The target was a DUF2187 domain-containing protein.

Target sequence: MLYKIGDVVKGKKFGPMDHDFSGEVEKVYENSIMIAIQDYDPSDQSGVNELNGRAIIRKDEAKMLKAVPRTAEDKEAEVEAEKEEAEKEAKKTTGKKATRARRSSKVRIEKPADKN

Starting nanobody, numbered sequentially along the chain: QVQLVESGGGLVQAGGSLRLSCAASRRSSSIWVMAWFRQAPGKEREFVAKIGIYLGSTTYGDSVKGRFTISRDNAEYLVYLQMDSLKPEDTAVYYCAASSQGTVGNDPDDFDYWGQGTQVTVSS

Folding the sequences together gives this model.
Amino acid sequence: MLYKIGDVVKGKKFGPMDHDFSGEVEKVYENSIMIAIQDYDPSDQSGVNELNGRAIIRKDEAKMLKAVPRTAEDKEAEVEAEKEEAEKEAKKTTGKKATRARRSSKVRIEKPADKN
Amino acid sequence: QVQLVESGGGLVQAGGSLRLSCAASRRSSSIWVMAWFRQAPGKEREFVAKIGIYLGSTTYGDSVKGRFTISRDNAEYLVYLQMDSLKPEDTAVYYCAASSQGTVGNDPDDFDYWGQGTQVTVSS
Repeated sequence: MLYKIGDVVKGKKFGPMDHDFSGEVEKVYENSIMIAIQDYDPSDQSGVNELNGRAIIRKDEAKMLKAVPRTAEDKEAEVEAEKEEAEKEAKKTTGKKATRARRSSKVRIEKPADKN
Repeated sequence: QVQLVESGGGLVQAGGSLRLSCAASRRSSSIWVMAWFRQAPGKEREFVAKIGIYLGSTTYGDSVKGRFTISRDNAEYLVYLQMDSLKPEDTAVYYCAASSQGTVGNDPDDFDYWGQGTQVTVSS
């Protein structure tokens, strides 16, 4: 799924967060997105402070709540990305002797300066 | 700038029902929570209900729990307050409010935008 800056997404609970949370996408990476945490259970306040108000979430573990408008170019890119993903899944299916290594389902913390 | 417009107020007999609506007419800021407050003459503004715009979580004031229902339209920025089993004590000006933060308390100071209010009068 293609995400854009400004999309509103839901993230699943992880480590410092005992509940699901949601926020606005601030940055899009290849396999993840960074969101500004806007809505969270009040009991998770210390977790939000530990994360400095930002979470990095894997795209395959995020849920779209509200999408910003897409242009025709955005829609074409989404179709092409979905086609590429289907081709990758077909290749994984045909090479099924080993279960693919499961990536962590938890949201990760990355400091912008350390990331780069 | 967000502008909030309430509608649906009026006069109703005790035991009756009313449905209030609130529409946000501008898109300059993200709205994460919409709420209803009310103020009777000579009293402080009282929290009635709030709803998270994206996740739909709801909170109610103790005096209205079980009688009032807050809901949202899937088209976002439109929120309703269904008021059932109305009592004379529910007579007040009802205000729509909104916050650009999703995690807020029930205090008027937690809300950034306010409507003009709509009068609800419940006669005995």

All structures and binding effects described here are model predictions, not experimental findings.

With L55M+T103V swapped in, the nanobody ended up a stronger predicted binder than the starting design, and this mutant became the reference. The start had no reliable docked position, but the mutant did. Met55 in CDR2 lay against the target's Lys10, Phe21, Ser22 and Asp39, while Val103 in CDR3 only grazed its Gln38 and Tyr40. A flexible, unbranched methionine may suit this mixed surface, although the two changes were not separated.

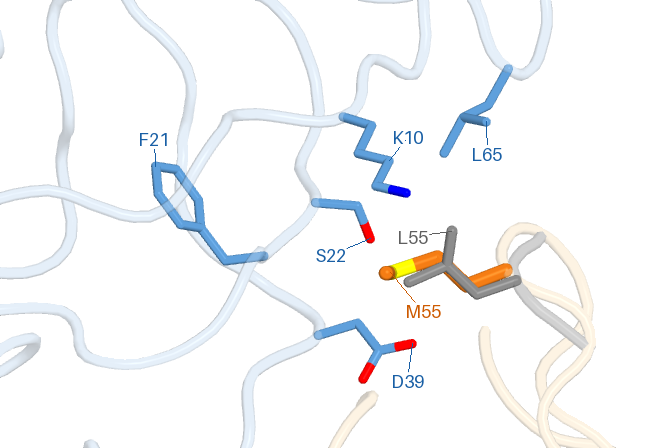
L55M near target Lys10, Phe21, Ser22 and Asp39, with the old side chain gray, the new one orange and target residues blue. Each close-up shows one of several predicted models, with close polar atoms joined by dashes; the discussion ignores those that don't recur across predictions.

S29Y+W32R+G102Q made predicted binding much weaker, and the model could no longer place the nanobody reliably. In the reference, Trp32 of CDR1 had covered the target's Val8, Gly23, Gln38 and Asp39, whereas the binder's Ser29 had no lasting contact and Gly102 just brushed target Gln38. Exchanging a broad aromatic ring for a charged chain was a plausible cause.

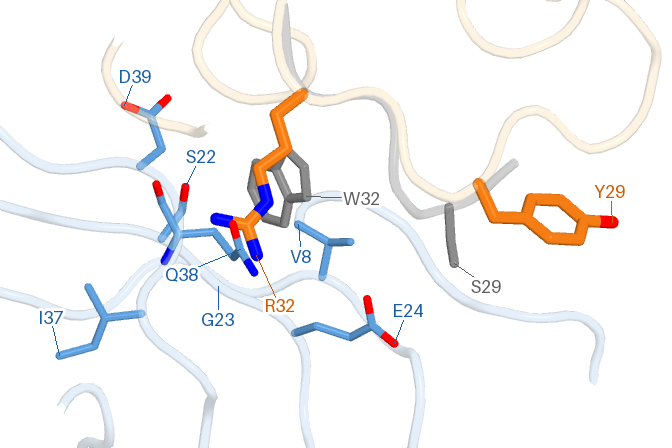
W32R and S29Y, laid onto the earlier design's pose, with target Val8, Gly23, Gln38 and Asp39.

Carrying M55Y+G102F, the nanobody was predicted to bind far worse than the reference, with no dependable binding mode. Rigid rings had replaced both the pliable Met55, beside target Phe21 and Ser22, and the tiny Gly102, beside target Gln38. Either ring might have been hard to accommodate.

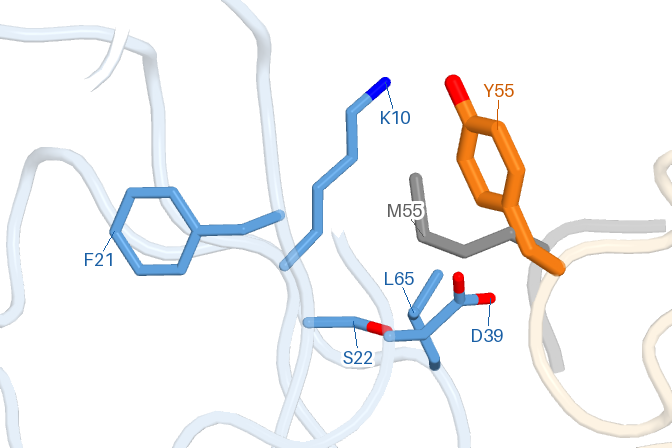
M55Y, laid onto the earlier design's pose, near target Lys10, Phe21, Ser22 and Asp39.

Swapping in G52S+Q101R gave a stronger predicted binder, which became the reference. Neither position had previously held a steady contact. Ser52 in CDR2 now formed a hydrogen bond to Asp39 in a target loop, and Arg101 in CDR3 lightly touched target Gln38. A hydroxyl is a natural partner for a carboxylate, making the serine the likelier contributor.

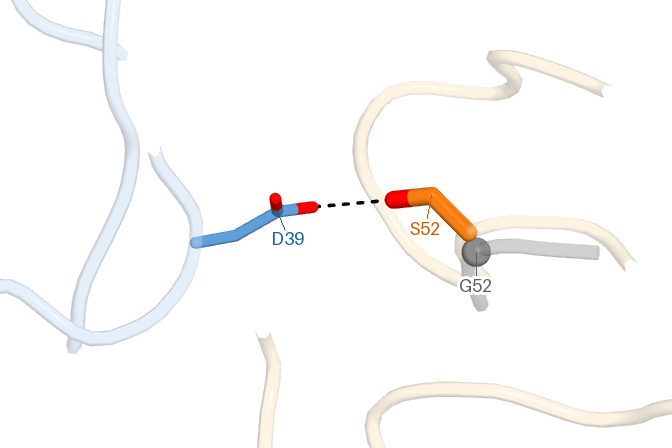
G52S beside target Asp39.

W32F+R101G+V103I made modelled binding much weaker and left the docking uncertain. Trp32 had spanned the target's Val8, Ser22, Gly23, Gln38 and Asp39, and the smaller phenylalanine may have covered too little of that patch. The mutant also removed Arg101's light contact with target Gln38 and enlarged Val103, which had rested on target Asp39 and Tyr40.

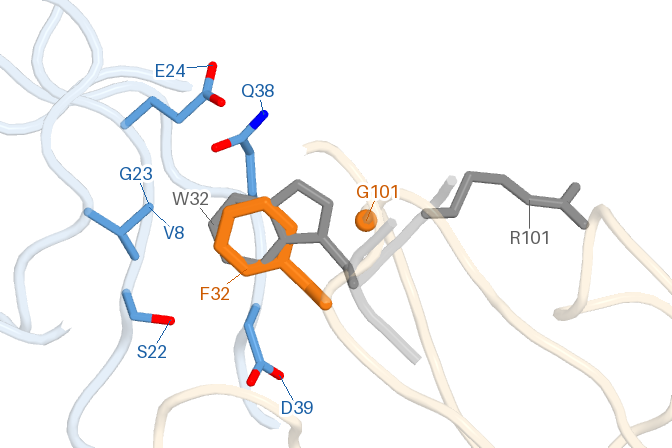
W32F and R101G with target Val8, Ser22, Gly23, Gln38 and Asp39.

Carrying S30R+S57T+S100T, the nanobody was predicted to bind better than the reference and took its place. Ser30 in CDR1 had made no lasting contact. Arg30 reached the target's strands, forming a salt bridge with Glu24 and a hydrogen bond to the Gly6 backbone while lying against Val8. Its length and charged tip probably explained the gain, since Thr57 stayed out of steady contact and Thr100 merely grazed target Gln38, as serine had. Trp32 lost its contact with target Ser22.

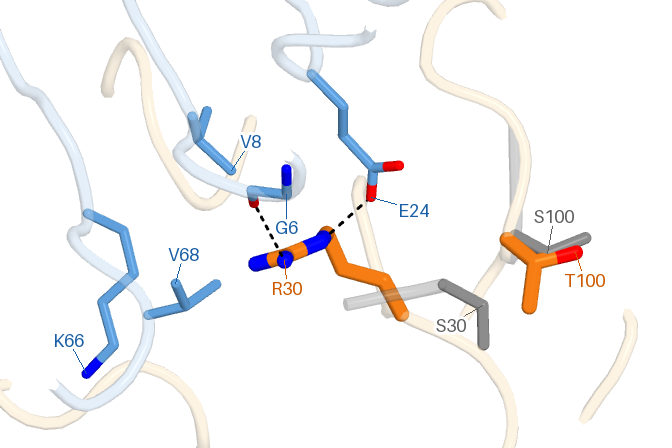
S30R and S100T with target Gly6, Val8 and Glu24.

With S52R+Y54W+M55L swapped in, the nanobody ended up a much weaker predicted binder, although it still docked. Arg52 replaced the serine's hydrogen bond to target Asp39 with a salt bridge. Next to it in CDR2, Trp54 kept the target's Val8 and Lys66 but lost Leu65, which tyrosine had reached. Leu55 met the target's Lys10, Phe21 and Ser22 but gave up Asp20 and Asp39. Poorer fit at these two positions may have outweighed the new charge pair.

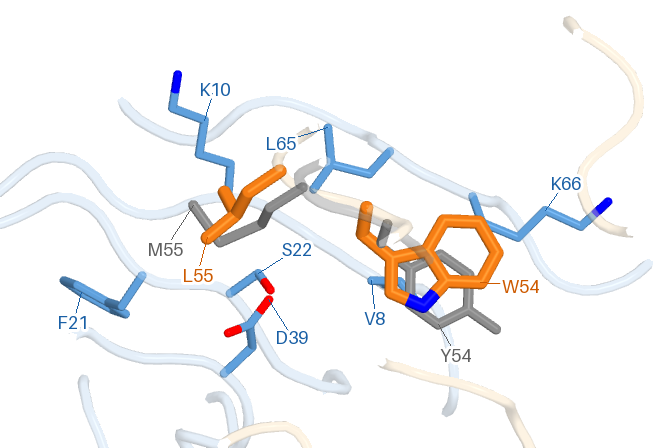
M55L and Y54W with target Val8, Lys10, Phe21, Ser22, Asp39, Leu65 and Lys66.

S52R+G102R+V103G made predicted binding stronger, and this mutant became the reference. Arg52 again formed a salt bridge with target Asp39, now with Tyr54 and Met55 retained, which suggested that it had not been the problem in the preceding mutant. Arg102 lay against the target's Gln38 and Tyr40, where glycine had only skimmed the loop. Gly103 gave up valine's closer contact with target Tyr40, perhaps making room for the arginine. Met55 lost its contact with target Asp39.

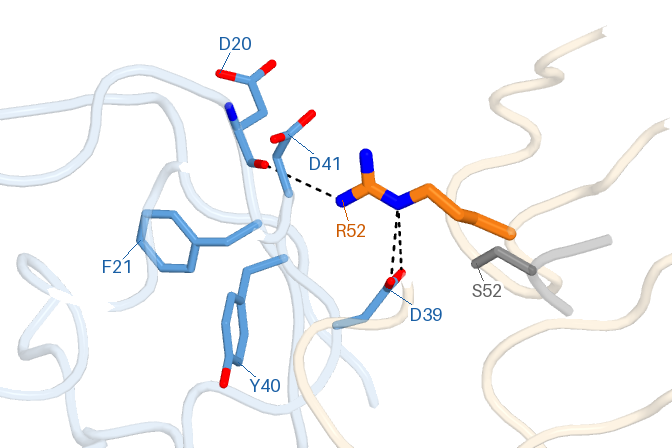
S52R with target Asp20, Phe21, Asp39, Tyr40 and Asp41.

Carrying R30K+Y54W+G103L, the nanobody was predicted to bind far worse than the reference and had no settled position. Lysine kept the charge at binder position 30, but its single amino group may not have served target Glu24 and the Gly6 backbone together. Trp54 again accompanied a large loss, and Leu103 added bulk close to target Tyr40 and Pro42.

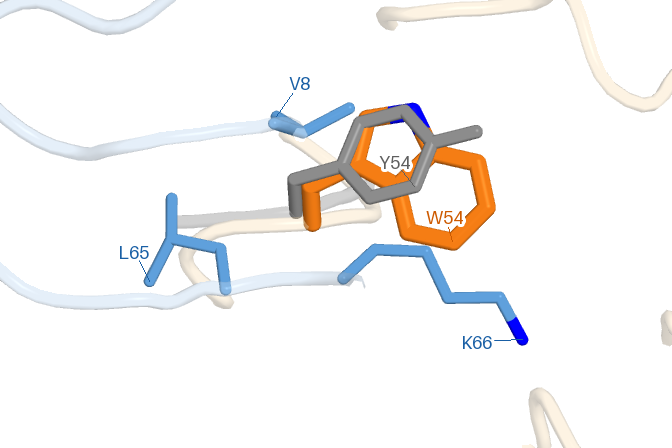
Y54W, laid onto the earlier design's pose, near target Val8, Leu65 and Lys66.

Swapping in R102I+G103D+G105F gave a much weaker predicted binder that could not be placed with confidence. Branched isoleucine replaced the long Arg102 that had lain along target Gln38 and Tyr40. Asp103 brought negative charge toward a target loop already carrying Asp39 and Asp41, and Phe105 put a ring where glycine had brushed target Pro42. Repulsion or lost CDR3 flexibility could have contributed.

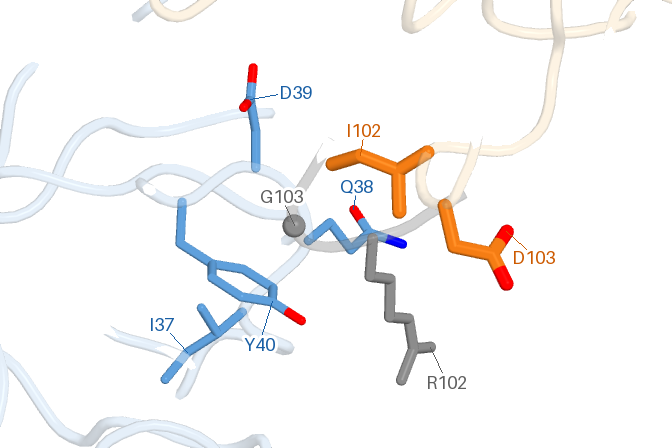
R102I and G103D with target Ile37, Gln38, Asp39 and Tyr40.

W32L+G103F+V104M made predicted binding much weaker, with no reliable complex. Leucine was hydrophobic but lacked the flat face that Trp32 had spread from the target's Val8, Gly23 and Glu24 to its Gln38 and Asp39. The two CDR3 changes also enlarged residues that had only skimmed target Tyr40 and Pro42, so crowding was another possibility.

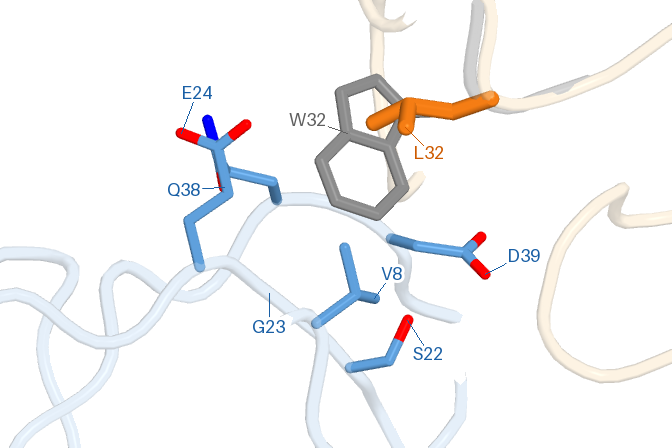
W32L, laid onto the earlier design's pose, with target Val8, Gly23, Glu24, Gln38 and Asp39.

Carrying R30H+W32Y+R52K, the nanobody was expected to bind far worse than the reference, and its placement became uncertain. The changes looked conservative, but each altered a substantial contact. His30 was shorter than arginine and mostly uncharged, making it a poor partner for target Glu24. Tyr32 offered a smaller ring, and Lys52 had no guanidinium group for target Asp39. Their separate costs were unresolved.

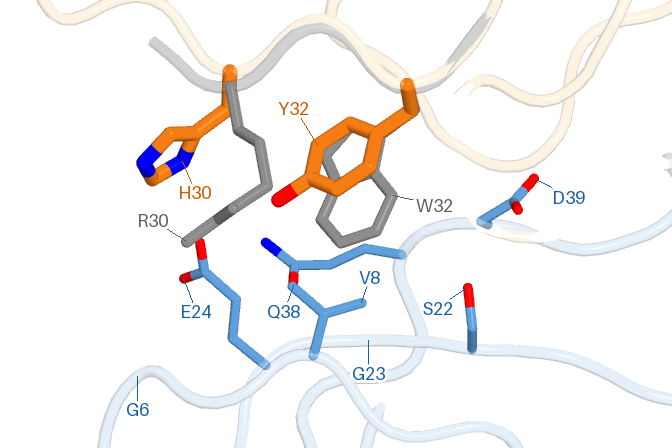
W32Y and R30H, laid onto the earlier design's pose, with target Gly6, Val8, Gly23, Glu24 and Asp39.

With W32L+R52K+M55S swapped in, the nanobody ended up a much weaker predicted binder, again without a dependable docked position. Besides removing the tryptophan and altering the partner of target Asp39, this mutant shortened Met55. Serine was probably too small to cover the target's Lys10, Asp20, Phe21 and Ser22 as methionine had.

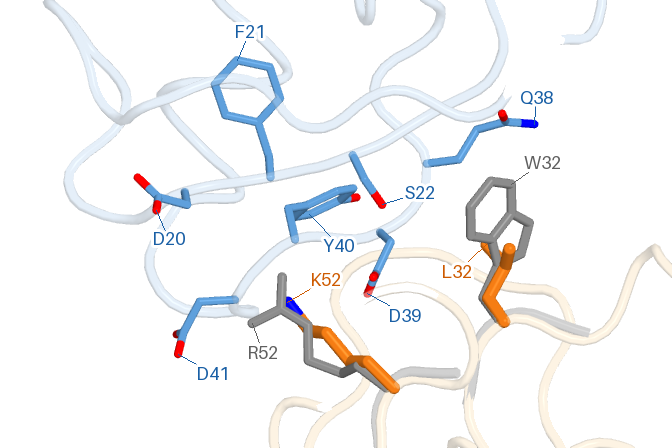
W32L and R52K, laid onto the earlier design's pose, with target Phe21, Ser22, Gln38 and Asp39.

R52G+M55L+R102G made predicted binding much weaker, though the nanobody remained docked. Gly52 lost the salt bridge and scarcely reached target Asp39, which also slipped away from Trp32. Leu55 again missed target Asp20. Gly102 formed a backbone-to-backbone hydrogen bond with target Gln38 but lost arginine's contact with target Tyr40. The new bond evidently did not make up for the missing side-chain interactions.

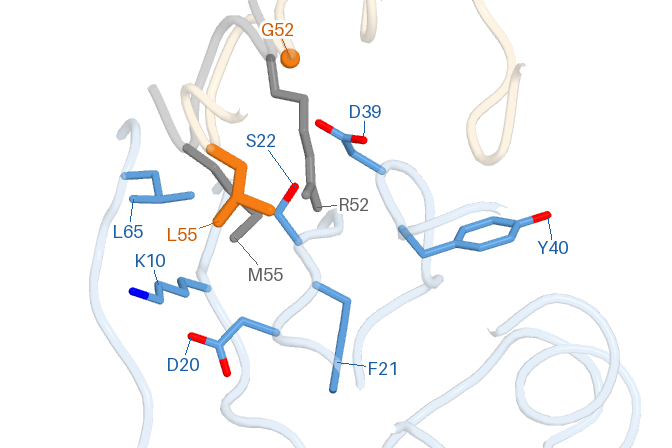
M55L and R52G with target Lys10, Asp20, Phe21, Ser22 and Asp39.

Carrying R30Y+R102S+G103R, the nanobody was predicted to bind far worse than the reference, despite many plausible contacts. Tyr30 kept the hydrogen bond to the target's Gly6 backbone and added contact with its Lys66, but could not form a salt bridge with Glu24. Ser102 and Arg103 hydrogen-bonded to the backbone of target Gln38 and Tyr40, respectively. Met55 regained target Asp39, while Arg52 stopped lying closely against it. The lost charge pair at position 30 may have mattered, but the contacts did not clearly explain so large a drop.

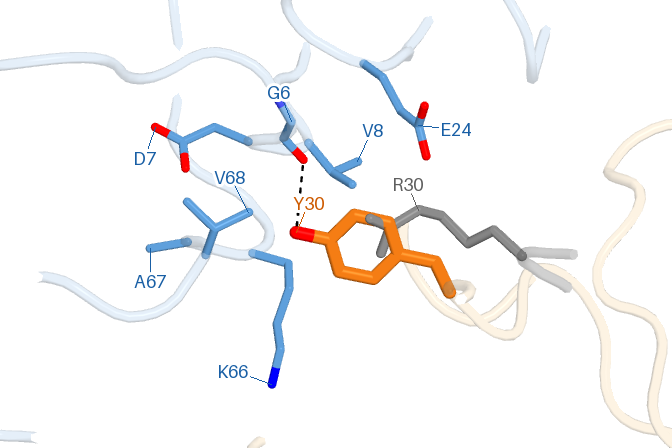
R30Y with target Gly6, Val8, Glu24 and Lys66.

Swapping in R52I+Y54S+V104A gave a much weaker predicted binder with no trustworthy placement. Ile52 offered only hydrocarbon to the charged target Asp39, and Ser54 lacked the ring that had rested on the target's Val8, Leu65 and Lys66. These changes seemed likelier causes than trimming Val104, which had been at the edge of the interface.

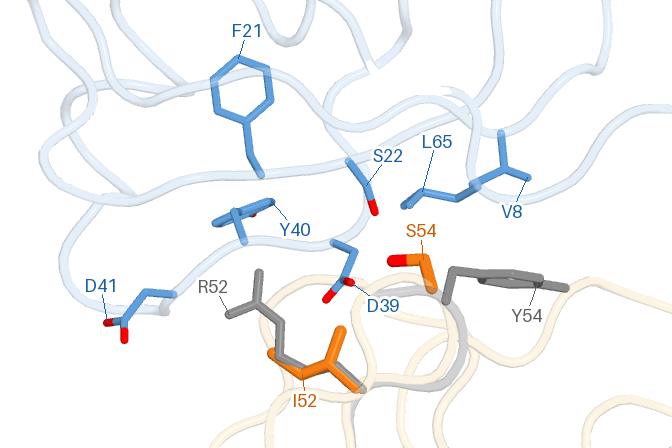
R52I and Y54S, laid onto the earlier design's pose, with target Val8, Asp39 and Leu65.

W32N+R101T+V104W made modelled binding much weaker, and no reliable complex emerged. Small, polar asparagine was unlikely to cover the surface that Trp32 had occupied. Arg101 had only brushed target Gln38, and Val104 target Tyr40 and Pro42, although a bulky Trp104 could also have disturbed CDR3.

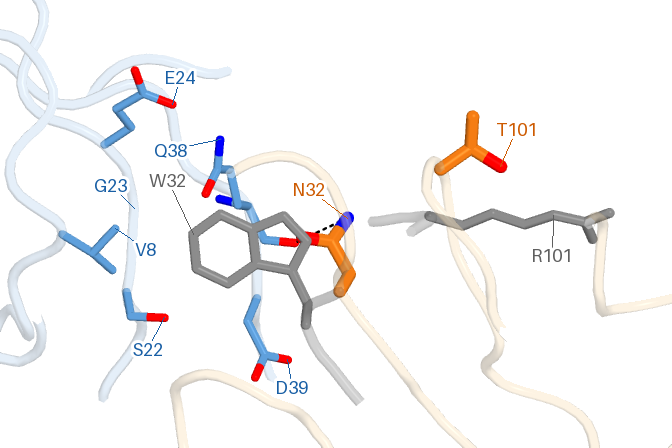
W32N and R101T with target Val8, Gly23, Glu24, Gln38 and Asp39.

The best design overall was the reference established by S52R+G102R+V103G. Relative to the start it carried S30R+G52R+L55M+S57T+S100T+Q101R+G102R+T103G, and it was predicted to bind far better, with a confidently modelled interface.

Final sequence: QVQLVESGGGLVQAGGSLRLSCAASRRSSRIWVMAWFRQAPGKEREFVAKIRIYMGTTTYGDSVKGRFTISRDNAEYLVYLQMDSLKPEDTAVYYCAASTRRGVGNDPDDFDYWGQGTQVTVSS

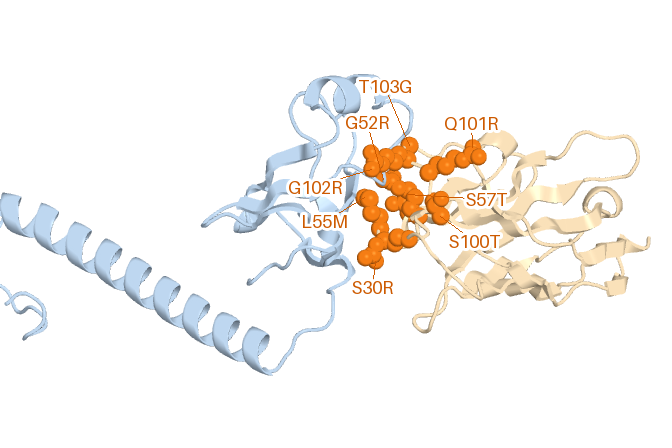
The whole final complex, with the target pale blue, the binder pale orange and side chains that differ from the start shown as orange spheres.

Because every mutant combined changes, the preferences at individual positions remained inferences. The predictions favored a binder that joined the target's strands to its Gln38–Tyr40 loop through an aromatic centre flanked by arginines. That centre was Trp32, whose broad ring reached from target Val8 and Gly23 to Gln38 and Asp39. Beside it, they favored Tyr54 against target Val8, Leu65 and Lys66, and a flexible Met55 against target Lys10, Asp20, Phe21 and Ser22. Arginine was preferred at binder position 30, for target Glu24 and the Gly6 backbone; at 52, for target Asp39; and at 102, along target Gln38 and Tyr40.

The predictions disfavored mutants that replaced Trp32, even with another aromatic residue, that enlarged or shrank Tyr54, or that put leucine, tyrosine or serine in place of Met55. Lysine showed no sign of standing in for arginine at 30 or 52, and extra backbone hydrogen bonds did not compensate for lost side-chain contacts. At binder positions 103 to 105, next to the target's acidic loop, the predictions favored keeping side chains small and avoiding added bulk or negative charge.